# Antibody replacements against a ComEA family DNA-binding protein

Our target was a ComEA family DNA-binding protein from Oscillospiraceae.

Target sequence (residues unprefixed): MIIGYNAFFVPDASGYQYFAASQAEIAVDSGADKTESPAIGVVNINTASEEELDTLPGIGPAIAAEIIAYREENGPFRSPEEIMSVNRIGEKTFEKMKAYITV

Starting antibody Fv (heavy chain H:, light chain L:, each numbered sequentially): VH: QVQLVQSGAEVKKPGSSVKVSCKASGGSIKYYHIGWVRQAPGQGLEWVGSVLVVINLANYARKFQGRVTITADKSSNIAYMELTSLRFEDTAVYYCARIDNDYSDSDDSEYVYGMDVWGQGTTVTVSS VL: QSALTQPPSASGSPGQSVTISCTGTYNEVMYFDLISWYQQHAGKVPKLMIFEVSKRPSGVPDRFSGSKSGNTASLTVSGLQAEDEADYYCSSRIDPEMIYVFGGGTKLTVL

Structure prediction before any mutation:
């Protein structure tokens, strides 16, 4: 039985610079049917395929293609915030997706 | 409502430098680009470059690469443009503008793409 | 030499319609879905009138409309009024560098 890794939680109250850690490492008899948090759906914007990018909130096929075009021309994103340099991804779109992306 | 207020007019000699500030009030510019557009007397609008404020990431028009530096301070809500090695043809009004980069599938009037808020302009005169 | 070409002037009588064209090169035509139009009254700052070819920001009257066909975008001002006398600039983004270009501008005169 494989224990899901715990996203920790936020012992320091800031909420997102780190992120721990309850007891996700323990085998659970019925653990296969436990739901994982949305954190397991985090997309790496430097390596994700167009199909994977298309799963992000506010992102359809056209904007997903723009993300790929940007990173092909400019190199890897240096931080998640750099995605706002991609055409049609502004403040409102970033706020929808920021919890679901990493570099 | 966001407003952009720029620093005052400058008179400079050829070969010197100028740094123009653009302070935002009424809202944060942290997650926006601030663009710089200039207009020489009697001429049209010309793009200079922009900065993504939150990470201080700038892009410059090719004409200005090597002479322009565009920066931002997200904590003070200010963007800056510095132009060096000034020439007579750099005489212009320099505008800052907030660039909204969002998209909506609907005609939601709250989603805008483009330079939607402009500063009042800063006149830079290069004369000997 | 701008990648976006506009006529230097246009004119119309009050109540009529005037159309201002903006013609791009082949590359700008490929990305013309993001064309914007700016109005600038003499001595004033530019104002965004149209974005994404045909969308109006809040507060822009619906007598301002935009369209495109092929490599040419058009701004149409219907029901022309004296306050519409201004310079009009088209603009497009050149990706992926987030660089903009402006047309040379069109001076609209209301006769």
């Amino acid at each position: 039985m494989i224990i899901g890794y715990n996203a920790f939680f936020v012992p320091d109250a800031s909420g997102y610079q780190y992120f721990a850690a309850s007891q996700a490492e323990i085998a659970v008899d019925s653990g296969a049917d436990k739901t994982e948090s949305p954190a397991i759906g985090v997309v790496n914007i430097n390596t994700a395929s167009e199909e994977e990018l298309d799963t992000l909130p506010g992102i359809g096929p056209a904007i997903a293609a723009e993300i790929i075009a940007y990173r092909e021309e400019n190199g890897p994103f240096r931080s998640p915030e750099e995605i706002m340099s991609v055409n049609r991804i502004g403040e409102k779109t970033f706020e929808k997706m920021k919890a679901y992306i990493t570099v | 409502q966001v407003q952009l207020v720029q620093s005052g007019a400058e008179v400079k000699k050829p070969g010197s430098s100028v740094k123009v500030s653009c302070k935002a009030s009424g809202g944060s510019i942290k997650y926006y680009h601030i663009g710089w557009v200039r207009q020489a007397p009697g001429q049209g609008l010309e793009w200079v470059g922009s900065v993504l404020v939150v990470i201080n990431l700038a892009n410059y028009a090719r004409k200005f690469q090597g002479r322009v530096t565009i920066t931002a301070d997200k904590s003070s809500n200010i963007a800056y443009m510095e132009l060096t090695s000034l020439r007579f043809e750099d005489t212009a009004v320099y505008y800052c503008a907030r660039i909204d980069n969002d998209y909506s599938d609907s005609d939601d009037s709250e989603y805008v793409y483009g330079m939607d808020v402009w500063g009042q302009g800063t006149t830079v005169t290069v004369s000997s | 030499q701008s990648a976006l070409t506009q006529p230097p002037s246009a004119s119309g009588s009050p109540g009529q319609s005037v159309t201002i064209s903006c013609t791009g090169t082949y590359n700008e035509v490929m990305y013309f879905d993001l064309i914007s139009w700016y109005q600038q009254h003499a001595g004033k700052v530019p104002k965004l009138m149209i974005f994404e070819v045909s969308k109006r920001p809040s507060g822009v009257p619906d007598r301002f409309s935009g369209s495109k066909s092929g490599n040419t975008a058009s701004l149409t001002v219907s029901g022309l009024q004296a306050e519409d006398e201004a310079d009009y600039y088209c603009s497009s983004r050149i990706d992926p560098e987030m660089i903009y270009v402006f047309g040379g501008g069109t001076k609209l005169t209301v006769l």

Every structure here, and every gain, loss or tie, was computed rather than measured.

## Trial 1: H:L57->F and L:L34->F

We began with H:L57->F and L:L34->F, which together were predicted to be harmless. In CDR-H2, phenylalanine kept leucine's contact with E82 and also reached R78. In CDR-L1, the other ring settled against R88, which leucine had only grazed. The extra contact brought no clear advantage, so the starting antibody remained our working design.

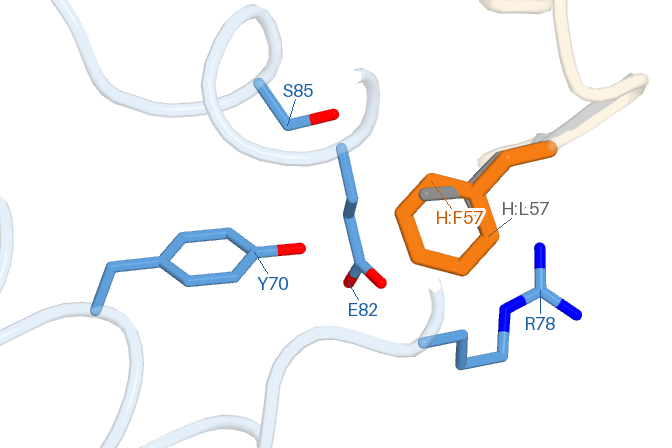
H:L57->F near R78 and E82, with the old side chain gray, the new one orange and target residues blue. Each close-up shows one of several predicted models, with close polar atoms joined by dashes; some don't hold up in repeat predictions, and the text doesn't count them.

## Trial 2: H:D102->S and H:Y103->F

With H:D102->S and H:Y103->F, both in CDR-H3, predicted binding was far weaker. The aspartate had hydrogen-bonded to the target backbone from G90 through T93, where a loop enters a helix, while the tyrosine lay against R88. Backbone NH groups at the start of a helix suit a carboxylate, and a short, neutral serine may be a poor substitute. No reliable pose emerged to confirm that, and we kept neither replacement.

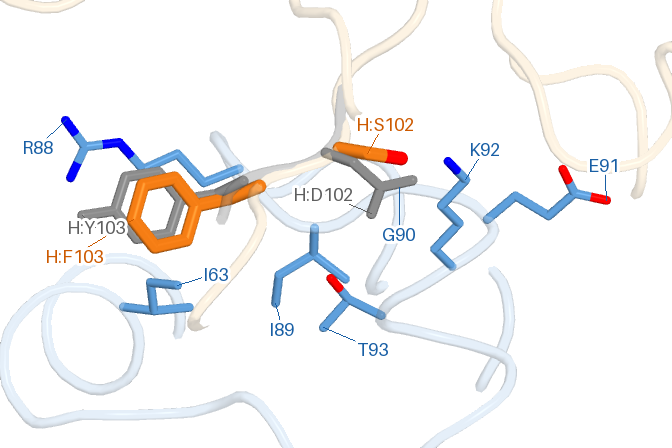
H:D102->S and H:Y103->F beside the target stretch from R88 to T93.

## Trial 3: H:Y31->N and L:R93->S

Next came H:Y31->N and L:R93->S, and the prediction was about level. In CDR-H1, tyrosine had covered M84, E91, F94 and E95; the smaller asparagine reached only M84 and E91. In CDR-L3, serine gave up arginine's hydrogen bond to the S85 backbone but made one to N87. Fresh CDR-H3 contacts in the shifted pose may have offset the losses. The working design stayed.

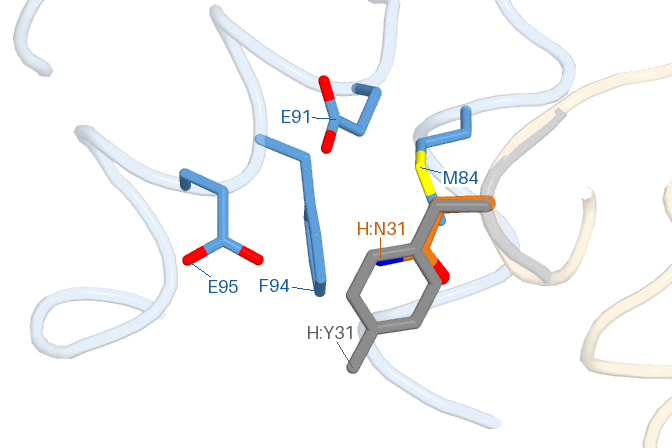
H:Y31->N near M84, E91, F94 and E95, with the old binder overlaid on the new pose.

## Trial 4: H:Y31->E and L:D95->P

The pair H:Y31->E and L:D95->P outperformed the working design in silico. Glutamate still touched M84, E91 and F94, although it brought negative charge close to E91 and E95. In CDR-L3, proline lost aspartate's hydrogen bond to N87 but stayed against that residue, and it removed a negative charge near E66. Relieving that repulsion, or stiffening the loop, may have helped, though we could not separate the replacements. Both entered the working design.

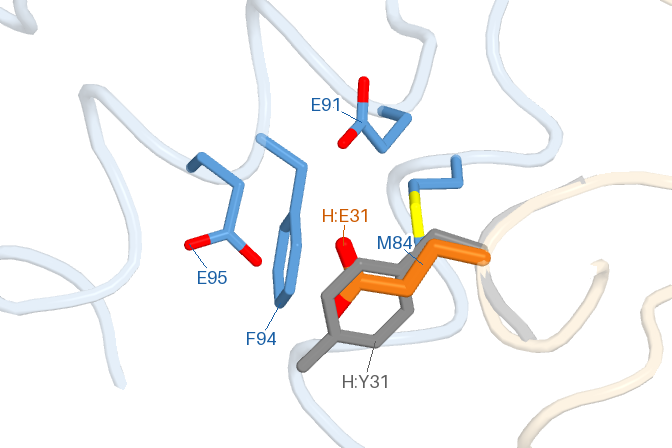
H:Y31->E near M84, E91, F94 and E95, with the old binder overlaid on the new pose.

## Trial 5: L:P96->N and L:E97->K

Staying in CDR-L3, L:P96->N and L:E97->K were favored by the calculation. Proline had simply rested against Y70 and E73. Asparagine touched A69 and E73, hydrogen-bonded to E73, and used its backbone to bond to N74. Next door, lysine replaced a glutamate that had sat near the like-charged E73, and it too bonded to N74. This acidic helix plausibly preferred hydrogen-bond donors to another acid. We carried both forward.

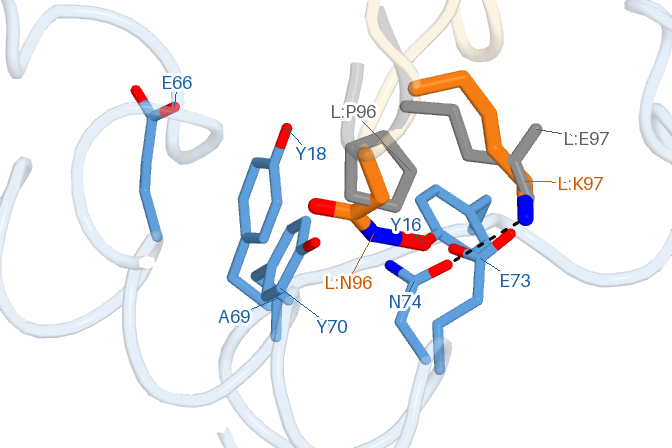
L:P96->N and L:E97->K near A69, Y70, E73 and N74, with the old binder overlaid on the new pose.

## Trial 6: H:L52->I and L:Y26->I

H:L52->I with L:Y26->I came out far behind in the prediction. The CDR-H2 isoleucine kept leucine's contact with M84 and added S85, but the CDR-L1 isoleucine lost tyrosine's contact with D12. As the pose moved, H:E31 also slipped off M84 and F94. Either branching near the backbone at H:52 or losing the ring at L:26 could have been responsible. Both were dropped.

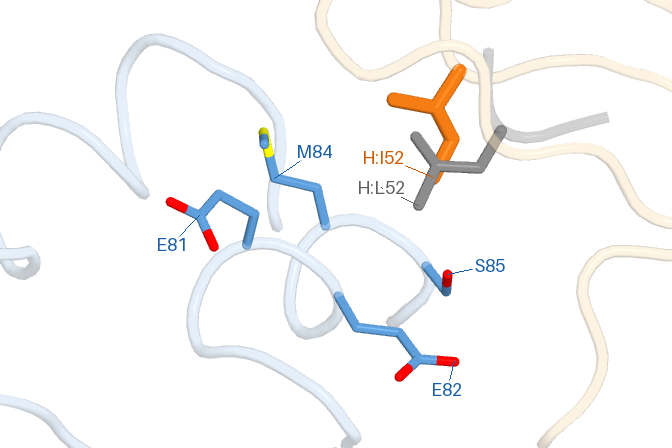
H:L52->I beside E81, E82, M84 and S85.

## Trial 7: H:Y103->R and L:L34->P

Predicted binding was weaker with H:Y103->R and L:L34->P. Tyrosine had lain against I63 and R88. Arginine lost I63 and, despite a backbone hydrogen bond with R88, put positive charge beside positive charge. Proline lost leucine's faint contact with N87 and R88. Repulsion was a reasonable suspect, as was a distorted CDR-L1, and we retained the working design.

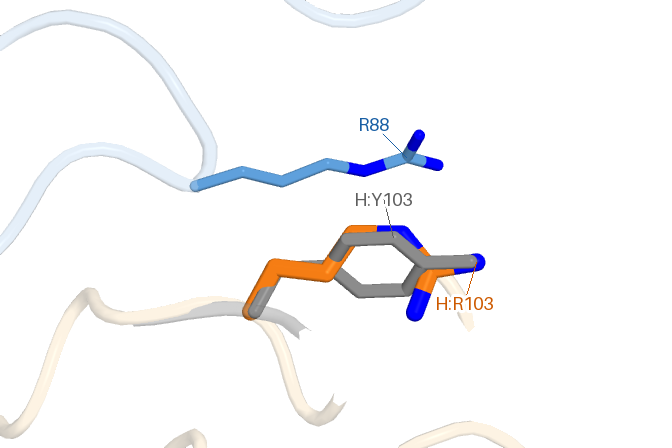
H:Y103->R beside R88, with the old binder overlaid on the new pose.

## Trial 8: H:Y32->F and H:D102->T

The calculation strongly disfavored H:Y32->F with H:D102->T. In CDR-H1, phenylalanine leaned on E91 just as tyrosine had. Threonine, however, only brushed R88, I89, G90 and T93, and aspartate's hydrogen bonds were gone. That made the missing carboxylate the likelier cause, and neither replacement was kept.

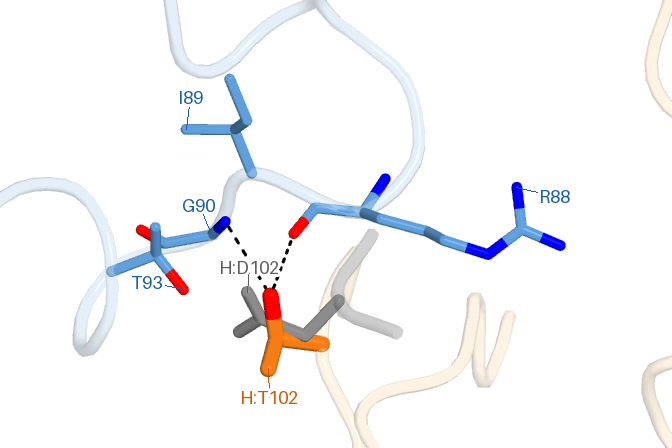
H:D102->T near R88, I89, G90 and T93, with the old binder overlaid on the new pose.

## Trial 9: H:D102->L and H:Y111->M

H:D102->L and H:Y111->M underperformed by a wide margin in silico. The CDR-H3 tyrosine had rested on K92 and hydrogen-bonded to K96, and methionine has no hydroxyl to offer. Leucine is roughly aspartate's shape, but its side chain cannot accept hydrogen bonds. Without a trustworthy pose, these explanations remained chemical inference. We discarded the pair.

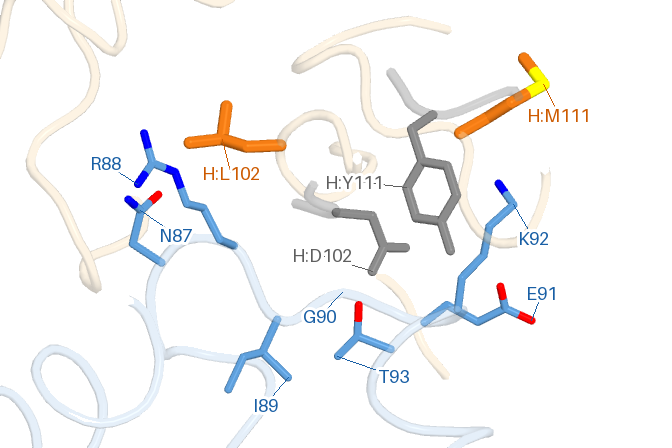
H:D102->L and H:Y111->M near N87 through T93, with the variant overlaid on the earlier design's pose.

## Trial 10: H:D102->L and L:V101->M

Combining H:D102->L with L:V101->M was predicted to be very harmful. The CDR-L3 position made no lasting target contact as either valine or methionine. Leucine at H:102 also had none, and its neighbor H:N101 lost its backbone-to-backbone hydrogen bonds with R88 and I89. The aspartate thus seemed to help hold the surrounding loop in place. The working design stood.

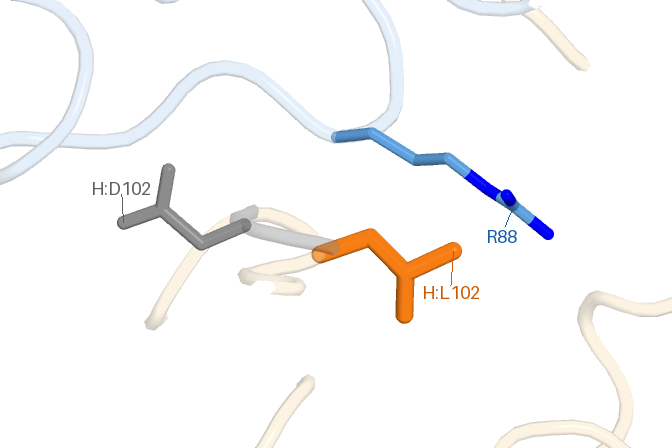
H:D102->L with R88, the old binder overlaid on the new pose.

## Trial 11: H:L57->S and H:D102->P

The variant carrying H:L57->S and H:D102->P fell far behind in the prediction. Serine offered less surface than the leucine that had touched E82, while proline removed the carboxylate and constrained the CDR-H3 backbone. The complex could not be modelled reliably, so the new contacts were unknown. Neither went forward.

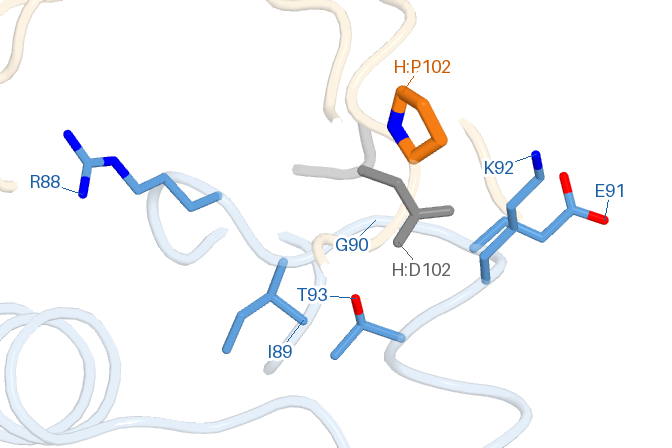
H:D102->P beside the target stretch from R88 to T93.

## Trial 12: H:D102->A and L:L34->F

For H:D102->A and L:L34->F, predicted binding was much weaker. Alanine touched R88 and I89 but made none of aspartate's hydrogen bonds. Phenylalanine lay against N87 and R88, while H:Y103 lost R88 and H:Y113 lost its bond to N87. Since the same phenylalanine had been tolerated in trial 1, suspicion fell mainly on alanine. We set both aside.

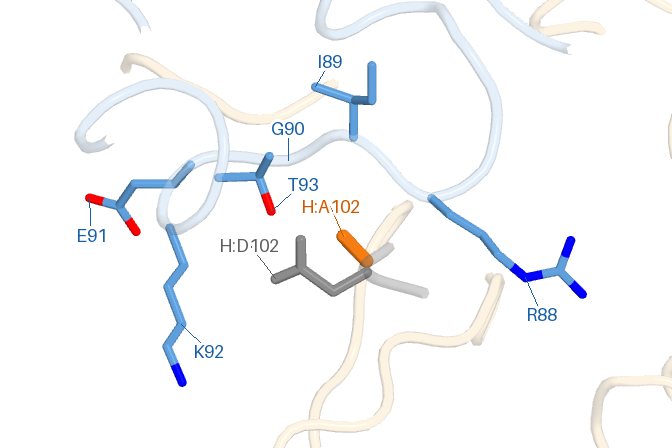
H:D102->A beside the target stretch from R88 to T93.

## Trial 13: H:D102->Y and H:Y103->R

H:D102->Y together with H:Y103->R was heavily disfavored by the calculation. The new tyrosine lay against K92 without reproducing aspartate's hydrogen bonds. Arginine left I63 and R88 behind and scarcely reached T93. Bulk apparently could not substitute for a precise polar fit, and the working design was unchanged.

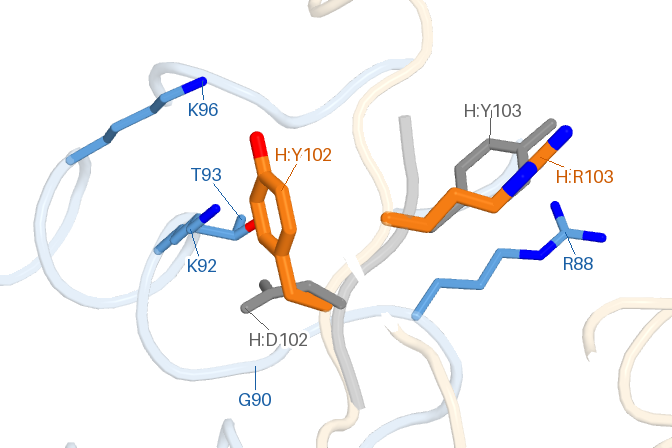
H:D102->Y and H:Y103->R near R88, G90, K92, T93 and K96, with the old binder overlaid on the new pose.

## Trial 14: H:L57->M and L:R93->A

H:L57->M and L:R93->A underperformed in silico. Methionine preserved the contact with E82, but alanine lost arginine's hydrogen bond to the S85 backbone and hardly met N87. Serine at L:93 had still made a hydrogen bond in the neutral trial 3, so this position may need a polar partner for the target, not necessarily arginine. We kept neither replacement.

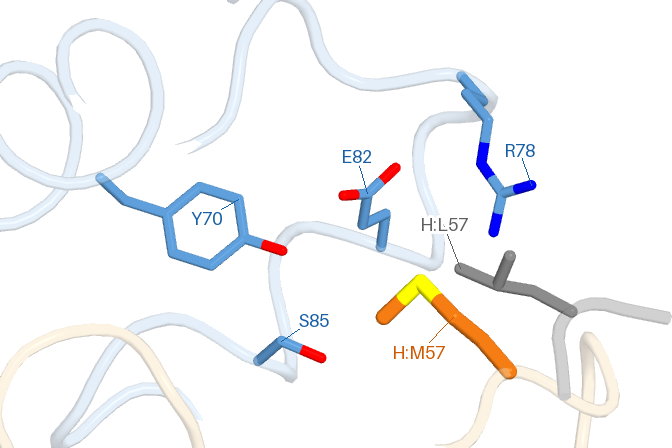
H:L57->M near Y70, R78, E82 and S85.

## Trial 15: H:E31->Y and L:V29->N

H:E31->Y and L:V29->N came out ahead in the prediction. The restored tyrosine touched M84, E91 and F94, as glutamate had, without placing negative charge near E91 and E95. In CDR-L1, position L:29 made no lasting target contact before or after. In the shifted pose, H:Y32 gained a hydrogen bond to E91, and L:N96 bonded to the Y70 backbone.

Charge relief was a plausible explanation, although an indirect effect of L:N29 remained possible. The result also suggested, without proving it, that trial 4 had owed its gain to the proline. Both replacements joined the working design.

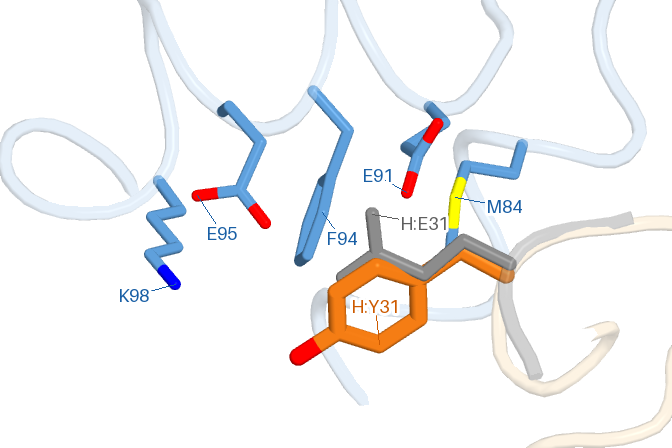
H:E31->Y near M84, E91, F94, E95 and K98, with the old binder overlaid on the new pose.

## The final design and what this target wants

That working design was the best overall, with a confidently modelled interface and far stronger predicted binding than the start. With H:Y31 restored, it differed only by L:V29->N, L:D95->P, L:P96->N and L:E97->K.

Final sequences: VH: QVQLVQSGAEVKKPGSSVKVSCKASGGSIKYYHIGWVRQAPGQGLEWVGSVLVVINLANYARKFQGRVTITADKSSNIAYMELTSLRFEDTAVYYCARIDNDYSDSDDSEYVYGMDVWGQGTTVTVSS VL: QSALTQPPSASGSPGQSVTISCTGTYNENMYFDLISWYQQHAGKVPKLMIFEVSKRPSGVPDRFSGSKSGNTASLTVSGLQAEDEADYYCSSRIPNKMIYVFGGGTKLTVL

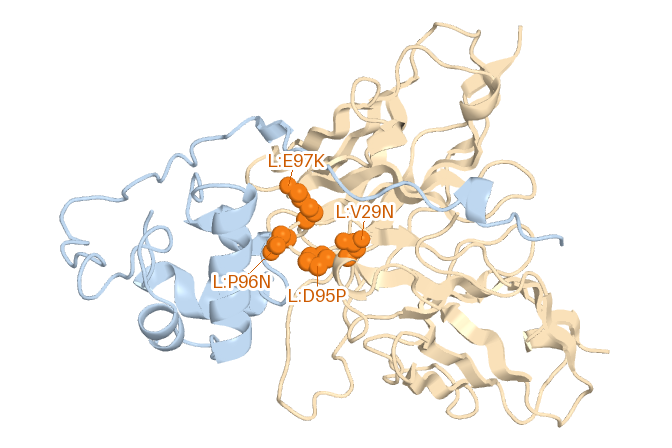
The whole final complex, with the target pale blue, the binder pale orange and side chains that differ from the start as orange spheres.

Above all, the predictions favored aspartate at H:102, bonded to the backbone from G90 through T93, with H:N101 securing the preceding loop. Every variant with serine, threonine, leucine, proline, alanine or tyrosine at H:102 fared far worse, though each carried a second replacement.

Around that anchor, they favored an uncharged aromatic at H:103 against R88, tyrosine at H:31 over M84 and F94, and a hydrogen-bonding side chain at L:93 near S85 and N87. Leucine at H:52 was the safer choice against M84, while H:57 tolerated phenylalanine. Along the helix from E66 to N74, the preferred combination was proline, asparagine and lysine at L:95 through L:97.

The calculations argued against arginine beside R88, against acids facing E66, E73 or the E91 and E95 patch, and most strongly against giving up the carboxylate at H:102, even though it sat near E91.